# Reshaping a nanobody against a carrier domain

The target is a carrier domain-containing protein, and the binder is a nanobody.

Target sequence: MNISQEVLRVVDEVLSLNGRSATFTRDTPLLGAIPELDSMAVVTLITTLEEQFGLVVDDDDIDGSTFATVGSLTDFVSSKLAT

Starting nanobody: QVQLVESGGGLVQAGGSLRLSCAVSGRTDGIIRMGWFRQAPGKEREFVATIVASTGFTLYADSVKGRFTISRDTAKNMVFLQMNSLKIEDTALYYCAVFDRLGIPGRRGSGRYGYWGQGTQVTVSS

Predicted starting complex, target first:
Amino acid sequence: MNISQEVLRVVDEVLSLNGRSATFTRDTPLLGAIPELDSMAVVTLITTLEEQFGLVVDDDDIDGSTFATVGSLTDFVSSKLAT
Amino acid sequence: QVQLVESGGGLVQAGGSLRLSCAVSGRTDGIIRMGWFRQAPGKEREFVATIVASTGFTLYADSVKGRFTISRDTAKNMVFLQMNSLKIEDTALYYCAVFDRLGIPGRRGSGRYGYWGQGTQVTVSS
């Protein structure tokens, strides 16, 4: 299981996409493009990612680009894991 | 609170293998992730691999993917780094480290690699 696959699994689960994530790529837009991803869903997604990947996400770590695409979210997770 | 002792380093020829071990003791209930880092002379310390304590998920630096494997023995509180196909560039002091949550008042979501071993030397010769 690589990071991208696990991030997509978490996104699918949190947003109740019922497997729609199987067609997603790094360029797939998230925030603003998927109606299930509202402000509350973002909080839940962050919390779930913290638990799944053992991350500690600071308020300063999040900006408007973090959830722009599958790729930007995956890169954020990778960066936090590497530090 | 947490003590880390690395072992298994040594001199090895290029193409060879070594297995590093890290014994973790003390208060282990707050550990979020465990990892291996390395530092070559004159260079900054760099990330090698990490394993998530709760889920077992692993991540590797690009420079070691396919050659190194991080693993752990939960019952013995041990973390391992199996290093195969070693290159001269892998020569470094290797550190085991533990990532835990900082308990700083007023800082939510803070964490760091707060506990480090003294390191074990790996030297790869031609």
């Amino acid at each position: 299981m690589n990071i991208s696959q696990e991030v997509l699994r978490v996104v699918d689960e949190v947003l109740s996409l019922n497997g729609r994530s199987a067609t997603f790529t790094r360029d797939t837009p998230l925030l603003g493009a998927i109606p299930e991803l509202d402000s509350m869903a973002v909080v839940t997604l962050i919390t779930t990612l913290e638990e799944q990947f053992g991350l500690v996400v600071d308020d300063d770590d999040i900006d408007g680009s973090t959830f722009a695409t599958v790729g930007s979210l995956t890169d954020f997770v990778s960066s936090k894991l590497a530090t | 609170q947490v003590q880390l002792v690395e072992s298994g380093g040594g001199l090895v020829q290029a193409g060879g293998s070594l297995r590093l071990s890290c014994a973790v003791s003390g208060r282990t209930d707050g550990i979020i992730r465990m990892g291996w880092f390395r530092q070559a002379p004159g260079k900054e310390r760099e990330f090698v691999a990490t394993i998530v304590a709760s889920t077992g998920f692993t991540l590797y630096a690009d420079s070691v993917k396919g050659r190194f494997t991080i693993s752990r023995d939960t019952a013995k509180n041990m973390v391992f780094l199996q290093m195969n196909s070693l290159k001269i560039e892998d020569t470094a002091l290797y550190y085991c480290a533990v990532f835990d949550r900082l308990g700083i008042p007023g800082r939510r979501g803070s964490g760091r690699y707060g506990y480090w071993g003294q390191g074990t030397q790996v030297t790869v010769s031609s």

Residues are numbered sequentially along each chain, without an antibody numbering scheme. Every structure and binding outcome here is computed rather than measured.

The starting design sits against the target's two ends and the stretch from Gln52 to Val56. In the nanobody's first binding loop, CDR1, Arg33 hydrogen-bonds to the backbone of target Gly54 and Lys80. In CDR2, Phe57 lies against target Asn2, Ile3, Phe53 and Leu81. From CDR3, Phe99 meets target Val56 and Tyr113 meets target Thr83.

Each step changes the nanobody and compares it with the parent sequence, the best design up to that point.

## Step 1: Positions 33 and 99

Would arginine 33 to lysine, with phenylalanine 99 to leucine, be a predicted gain or loss for binding?

Prediction: A loss, so the parent sequence stays.

The variant has no reliable placement on the target. Lysine keeps the charge of Arg33 but has fewer hydrogen-bond donors for the target backbone, while leucine offers target Val56 less surface. Either could matter.

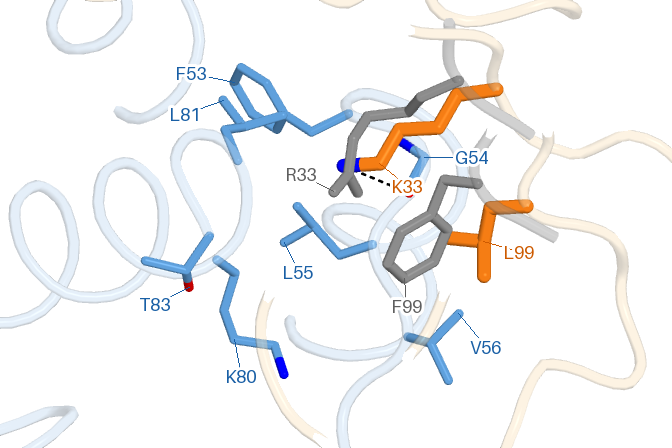
Arginine 33 to lysine and phenylalanine 99 to leucine near target Gly54, Val56 and Lys80, with old side chains gray, new ones orange and target residues blue. Dashes in these pictures mark polar contacts in a single prediction; some don't hold up in repeat predictions, and the text doesn't count them.

## Step 2: Position 109

Is glycine 109 to leucine expected to bind better, worse or the same?

Prediction: Worse, and the change is dropped.

In CDR3, Gly109 only grazes target Val56, Val57 and Asp58. With leucine, the binding arrangement becomes uncertain. This version of the loop may need glycine's flexibility or lack room for a side chain.

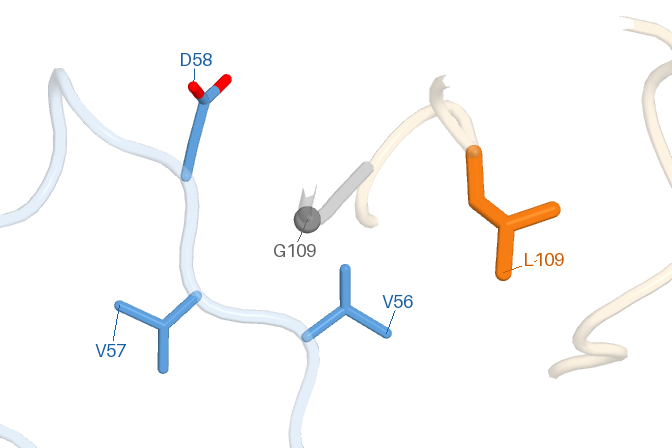
Glycine 109 to leucine, overlaid on the parent's pose beside target Val56, Val57 and Asp58.

## Step 3: Positions 107 and 109

Does arginine 107 to tyrosine, with glycine 109 to asparagine, compromise predicted binding?

Prediction: Yes, binding is compromised, and neither change stays.

No convincing complex emerges. Arg107 in CDR3 only brushes target Asp58, but removing a positive charge near that acid could hurt, as could replacing the flexible glycine.

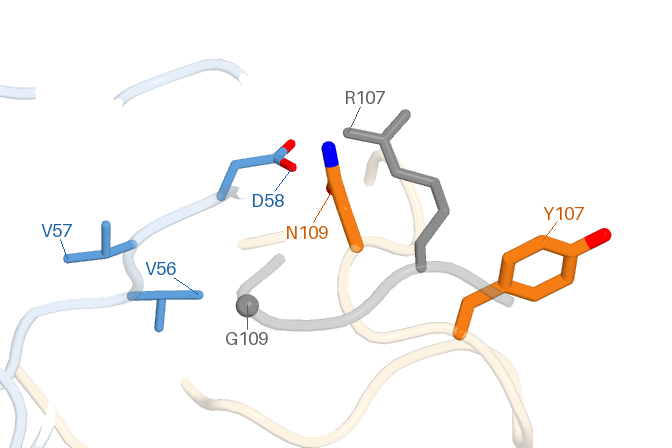
Glycine 109 to asparagine and arginine 107 to tyrosine, overlaid on the parent's pose near target Val56, Val57 and Asp58.

## Step 4: Positions 50, 54 and 103

Do threonine 50 to valine, serine 54 to arginine and glycine 103 to arginine tend to improve or spoil modelled binding?

Prediction: They tend to improve it, and all three join the parent sequence.

In CDR2, Val50 rests against target Leu81, which the more polar threonine hardly reached. Arg54 turns a faint contact with target Glu51 into a salt bridge. Arg103 in CDR3 pairs with target Asp58, where glycine made no lasting contact. All three make chemical sense, but their contributions cannot be separated.

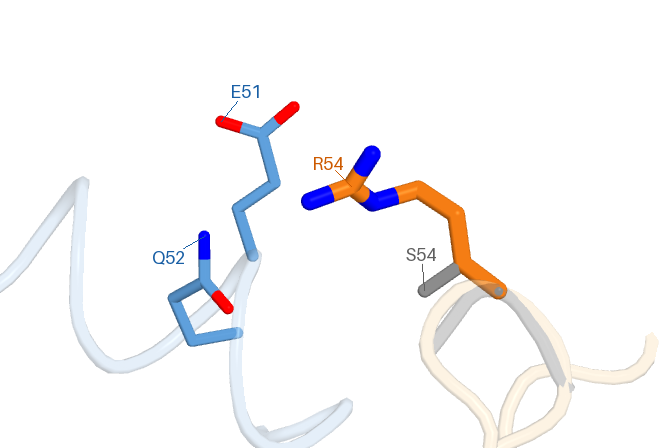
Serine 54 to arginine beside target Glu51 and Gln52.

## Step 5: Position 114

Would glycine 114 to asparagine be a computed gain or loss?

Prediction: A gain, and Asn114 is carried forward.

Neither residue holds a contact with the target, but CDR3 neighbors gain some. Arg108 forms a salt bridge with target Glu50, Arg112 leans on target Thr83, and Tyr113 makes a backbone-to-backbone hydrogen bond with that same threonine. Asparagine may help indirectly by shaping the loop.

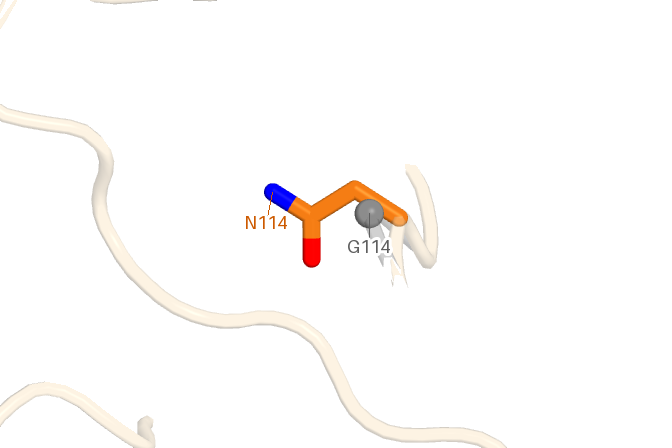
Glycine 114 to asparagine, with no target residue close enough to draw.

## Step 6: Positions 52, 54 and 57

With valine 52 to glutamine, arginine 54 to histidine and phenylalanine 57 to lysine, is predicted binding better, worse or the same?

Prediction: Much worse, so the parent sequence stands.

The nanobody finds no dependable position. Val52 and Phe57 both cover target Phe53, and polar replacements probably suit that greasy surface poorly. Arg54, by now, only skims target Glu51.

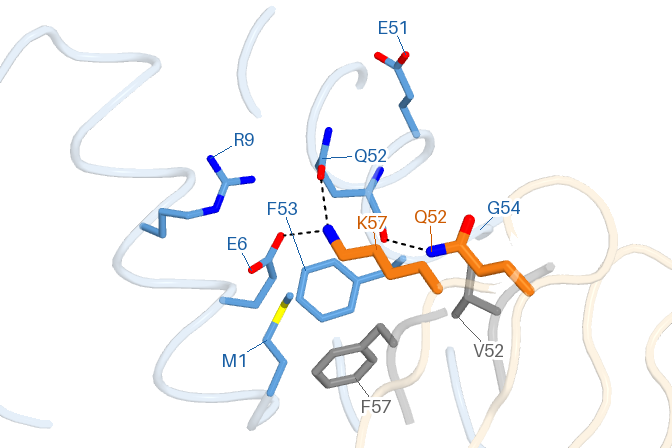
Phenylalanine 57 to lysine and valine 52 to glutamine near target Glu6, Gln52 and Phe53.

## Step 7: Positions 33 and 112

Is binding expected to suffer from arginine 33 to asparagine and arginine 112 to glutamate?

Prediction: Yes, severely, and both are discarded.

The complex is left poorly defined. Asparagine may be too short for the backbone bonds Arg33 makes. Glutamate puts a negative charge beside Thr83, the final residue of an already acidic target.

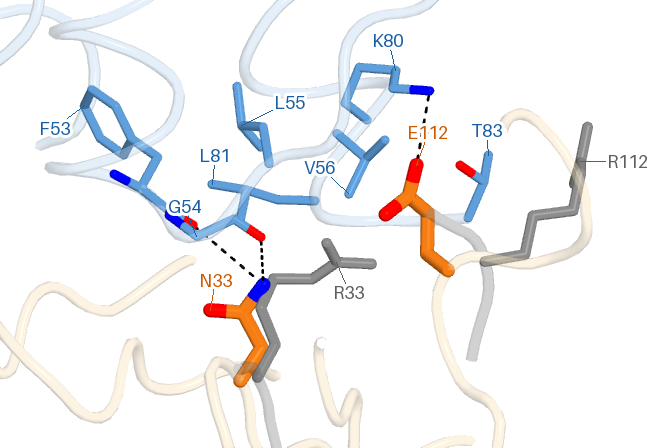
Arginine 33 to asparagine and arginine 112 to glutamate near target Gly54, Lys80 and Thr83.

## Step 8: Positions 99 and 109

Do phenylalanine 99 to leucine and glycine 109 to leucine improve or spoil predicted binding?

Prediction: They improve it, and both are kept.

Leu109 settles against target Val56, a good hydrophobic match, while Leu99 touches it more lightly than phenylalanine did. Arg108 switches from target Glu50 to Asp58, and Arg33 stops packing against target Gly54.

Both changes appeared in earlier losses, Leu109 on its own. Perhaps the smaller residue 99 makes room for it, or the changes kept since then have repositioned the loop.

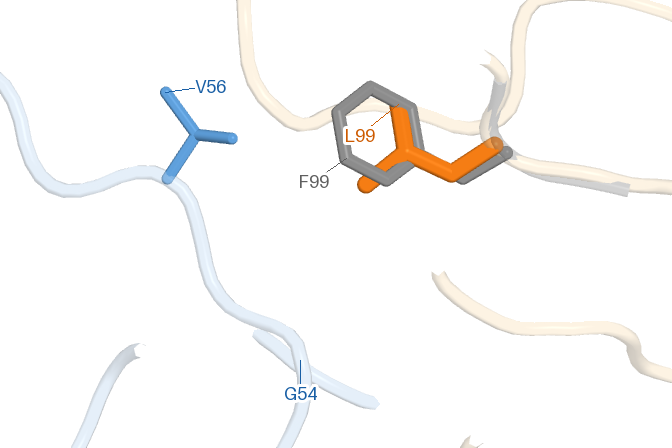
Phenylalanine 99 to leucine beside target Gly54 and Val56.

## Step 9: Positions 54 and 57

Would arginine 54 to tryptophan, with phenylalanine 57 to tyrosine, be a modelled gain or loss?

Prediction: A large loss, leaving the parent sequence unchanged.

No trustworthy pose remains. Tyrosine adds a hydroxyl to a ring nestled among target Ile3, Phe53 and Leu81, and tryptophan puts uncharged bulk near target Glu51. Either might disturb CDR2.

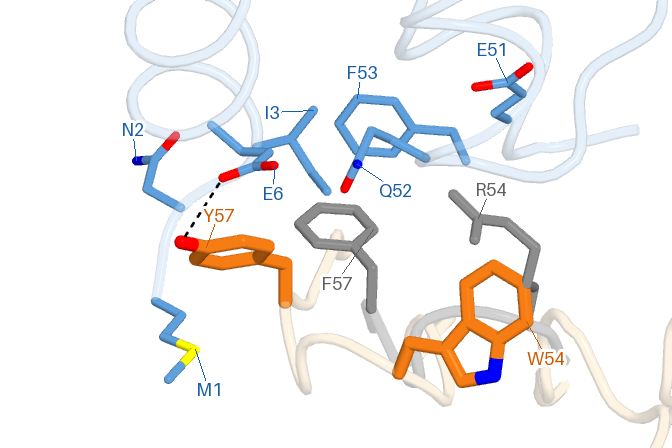
Phenylalanine 57 to tyrosine and arginine 54 to tryptophan near target Ile3, Glu51 and Phe53.

## Step 10: Positions 52 and 111

Is valine 52 to isoleucine, with glycine 111 to serine, predicted to be better, worse or the same?

Prediction: Far worse, and neither is retained.

Ile52 still meets target Phe53, and Ser111 in CDR3 presses on target Val56, which glycine only grazed. However, Val50 and Phe57 both lose their hold on target Leu81. The added bulk may nudge the nanobody off that leucine.

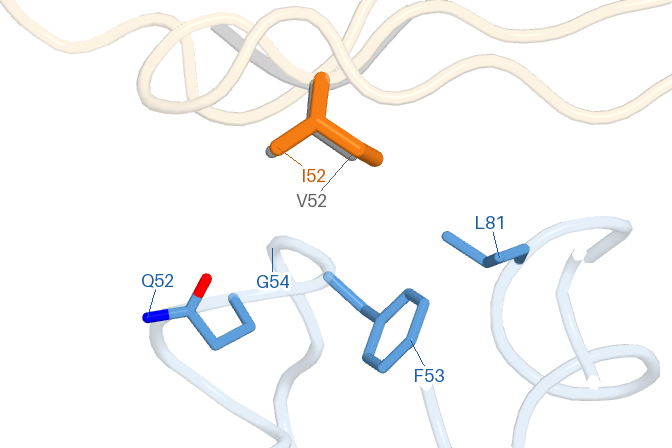
Valine 52 to isoleucine among target Gln52, Phe53, Gly54 and Leu81.

## Step 11: Positions 32 and 102

Do isoleucine 32 to threonine and leucine 102 to serine compromise computed binding?

Prediction: No, they strengthen it, and both enter the parent sequence.

In CDR1, Thr32 keeps isoleucine's packing against target Gly54 and adds a hydrogen bond to its backbone. Position 102 in CDR3 has no stable target contact before or after, and Arg108 loses its salt bridge with target Asp58. The new bond is a plausible explanation, though it is not tested alone.

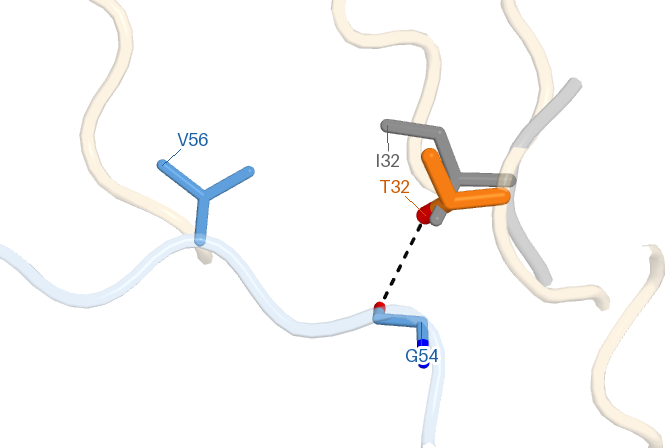
Isoleucine 32 to threonine beside target Gly54 and Val56.

## Step 12: Positions 55 and 113

Are threonine 55 to arginine and tyrosine 113 to histidine expected to improve or spoil binding?

Prediction: They spoil it badly and are set aside.

The variant cannot be placed with confidence. Thr55 in CDR2 hydrogen-bonds to the backbone of target Gln52, and Tyr113 to that of target Leu81. A much longer residue at 55 or a shorter one at 113 could miss those partners.

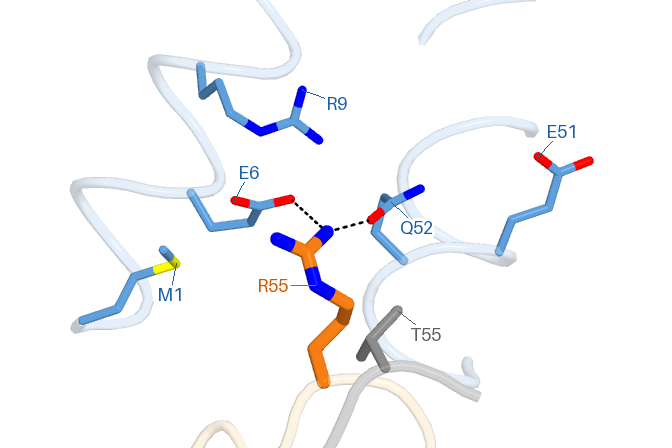
Threonine 55 to arginine near target Glu51 and Gln52.

## Step 13: Positions 33 and 99

Would arginine 33 to asparagine, with leucine 99 to isoleucine, be a predicted gain or loss?

Prediction: A heavy loss, so the parent sequence holds.

The pose is unresolved. Losing the reach of Arg33 is again a suspect, but isoleucine's earlier branching could also upset the contact Leu99 now makes with target Val56.

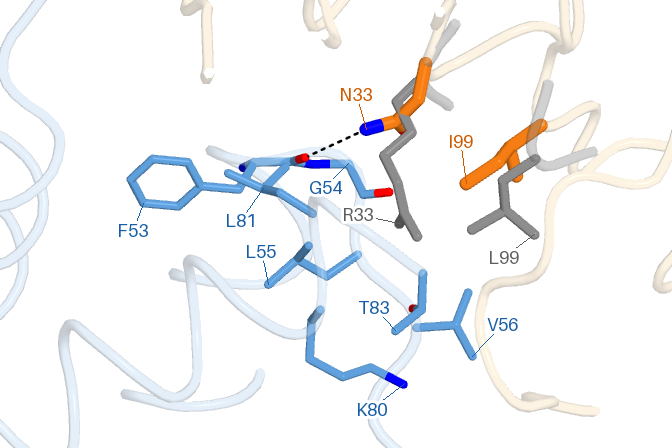
Arginine 33 to asparagine and leucine 99 to isoleucine near target Gly54, Val56 and Lys80.

## Step 14: Positions 50, 111 and 112

Do valine 50 to threonine, glycine 111 to alanine and arginine 112 to glutamate leave modelled binding better, worse or the same?

Prediction: Much worse, and none is kept.

No clear binding position survives. Threonine restores a polar group beside target Leu81, alanine may stiffen CDR3 near target Val56, and glutamate reverses the charge beside target Thr83. The blame cannot be assigned.

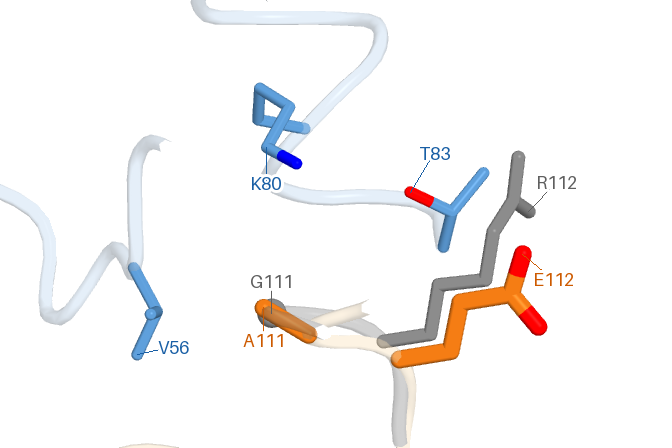
Glycine 111 to alanine and arginine 112 to glutamate near target Val56, Lys80 and Thr83.

## Step 15: Positions 110 and 112

Do serine 110 to proline and arginine 112 to glycine weaken predicted binding?

Prediction: Yes, greatly, so both are dropped.

Pro110, like serine, only skims target Val56, and Gly112 keeps little of arginine's contact with target Thr83. Leu109 also leaves target Val56, and framework Phe37 leaves target Ala82. Both changes alter backbone freedom, which may reshape CDR3.

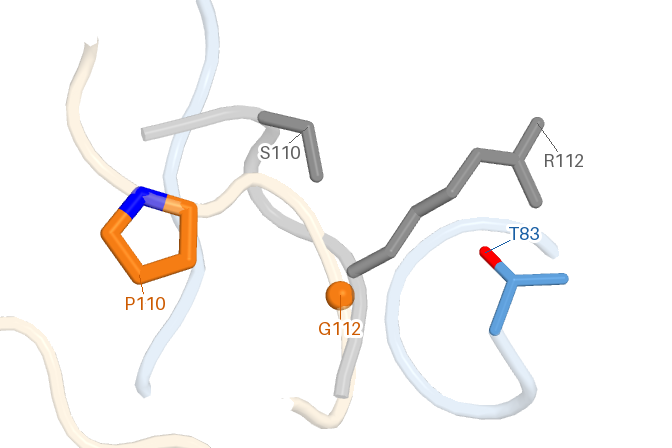
Arginine 112 to glycine and serine 110 to proline, shown with target Thr83.

## Step 16: Positions 32, 57 and 113

Do threonine 32 to asparagine, phenylalanine 57 to alanine and tyrosine 113 to leucine improve or spoil computed binding?

Prediction: They spoil it markedly, and the parent sequence remains.

Asn32 and Leu113 lose the hydrogen bonds to target Gly54 and Leu81, respectively. Ala57 retains target Glu6 but gives up Ile3, Phe53 and Leu81. Thr55 also loses its hydrogen bond, and Leu59 leaves target Leu81. New packing by Phe37, Val52 and Arg54 apparently cannot compensate.

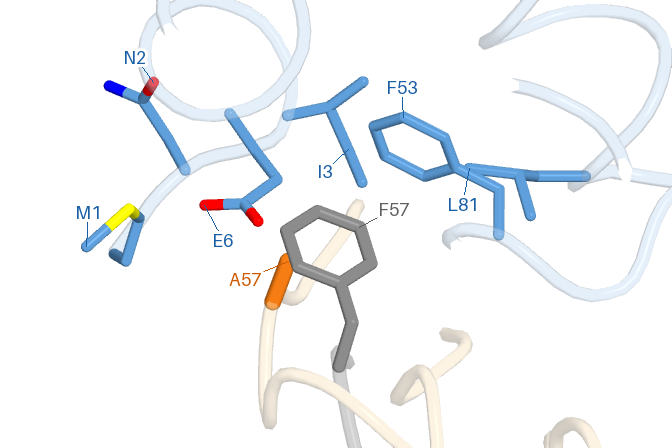
Phenylalanine 57 to alanine near target Ile3, Glu6, Phe53 and Leu81.

## Step 17: Positions 57, 111 and 112

Would phenylalanine 57 to tryptophan, glycine 111 to arginine and arginine 112 to asparagine be an expected gain or loss?

Prediction: A large loss, and none is adopted.

Trp57 keeps the old ring's partners and adds target Met1. Asn112 hydrogen-bonds to target Ser79, Lys80 and Thr83, while Arg111 finds no steady partner. But the nanobody shifts: Val50 leaves target Leu81, Leu109 leaves target Val56, and Tyr113 trades its backbone bond with target Thr83 for packing on Leu81. The new contacts seem to come at the expense of the overall fit.

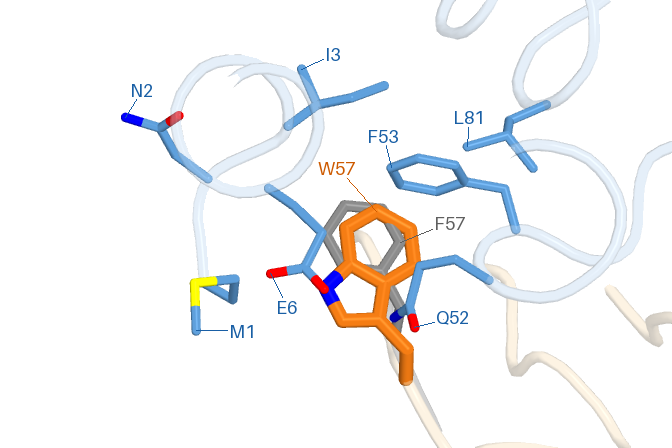
Phenylalanine 57 to tryptophan among target Met1, Ile3, Phe53 and Leu81.

## What this target wants

The best design comes from step 11 and carries the changes from steps 4, 5, 8 and 11. It is predicted to bind far better than the start, with a confidently modelled interface.

Final nanobody: QVQLVESGGGLVQAGGSLRLSCAVSGRTDGITRMGWFRQAPGKEREFVAVIVARTGFTLYADSVKGRFTISRDTAKNMVFLQMNSLKIEDTALYYCAVLDRSRIPGRRLSGRYNYWGQGTQVTVSS

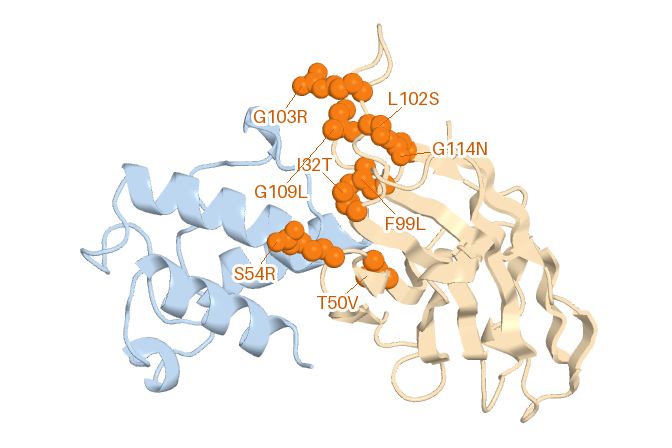
The final complex, with the target pale blue, the nanobody pale orange and side chains that differ from the start as orange spheres.

The predictions favor hydrophobic side chains over the target's helical residues Ile3, Phe53, Leu81 and Ala82. Phe57 spans the first three, supported by Val50, Val52 and Leu59, while framework Phe37 and Phe47 cover target Ala82. Leu99 and Leu109 share the target's loop residue Val56.

They also favor hydrogen bonds to the target backbone: small hydroxyl side chains at Thr32 and Thr55 for target Gly54 and Gln52, a long Arg33 for target Gly54 and Lys80, and Tyr113 for target Leu81 and Thr83. Arg112 rests against that last residue, with Asn114 perhaps shaping the loop. Salt bridges come and go, and none features in the final interface.

The predictions argue against replacing Arg33, Phe57 or Arg112, enlarging Gly111, or giving up the packing on target Leu81. Those warnings all come from combined changes, so they are tentative for any one position, and Leu109 shows that a change can fare differently once its surroundings differ.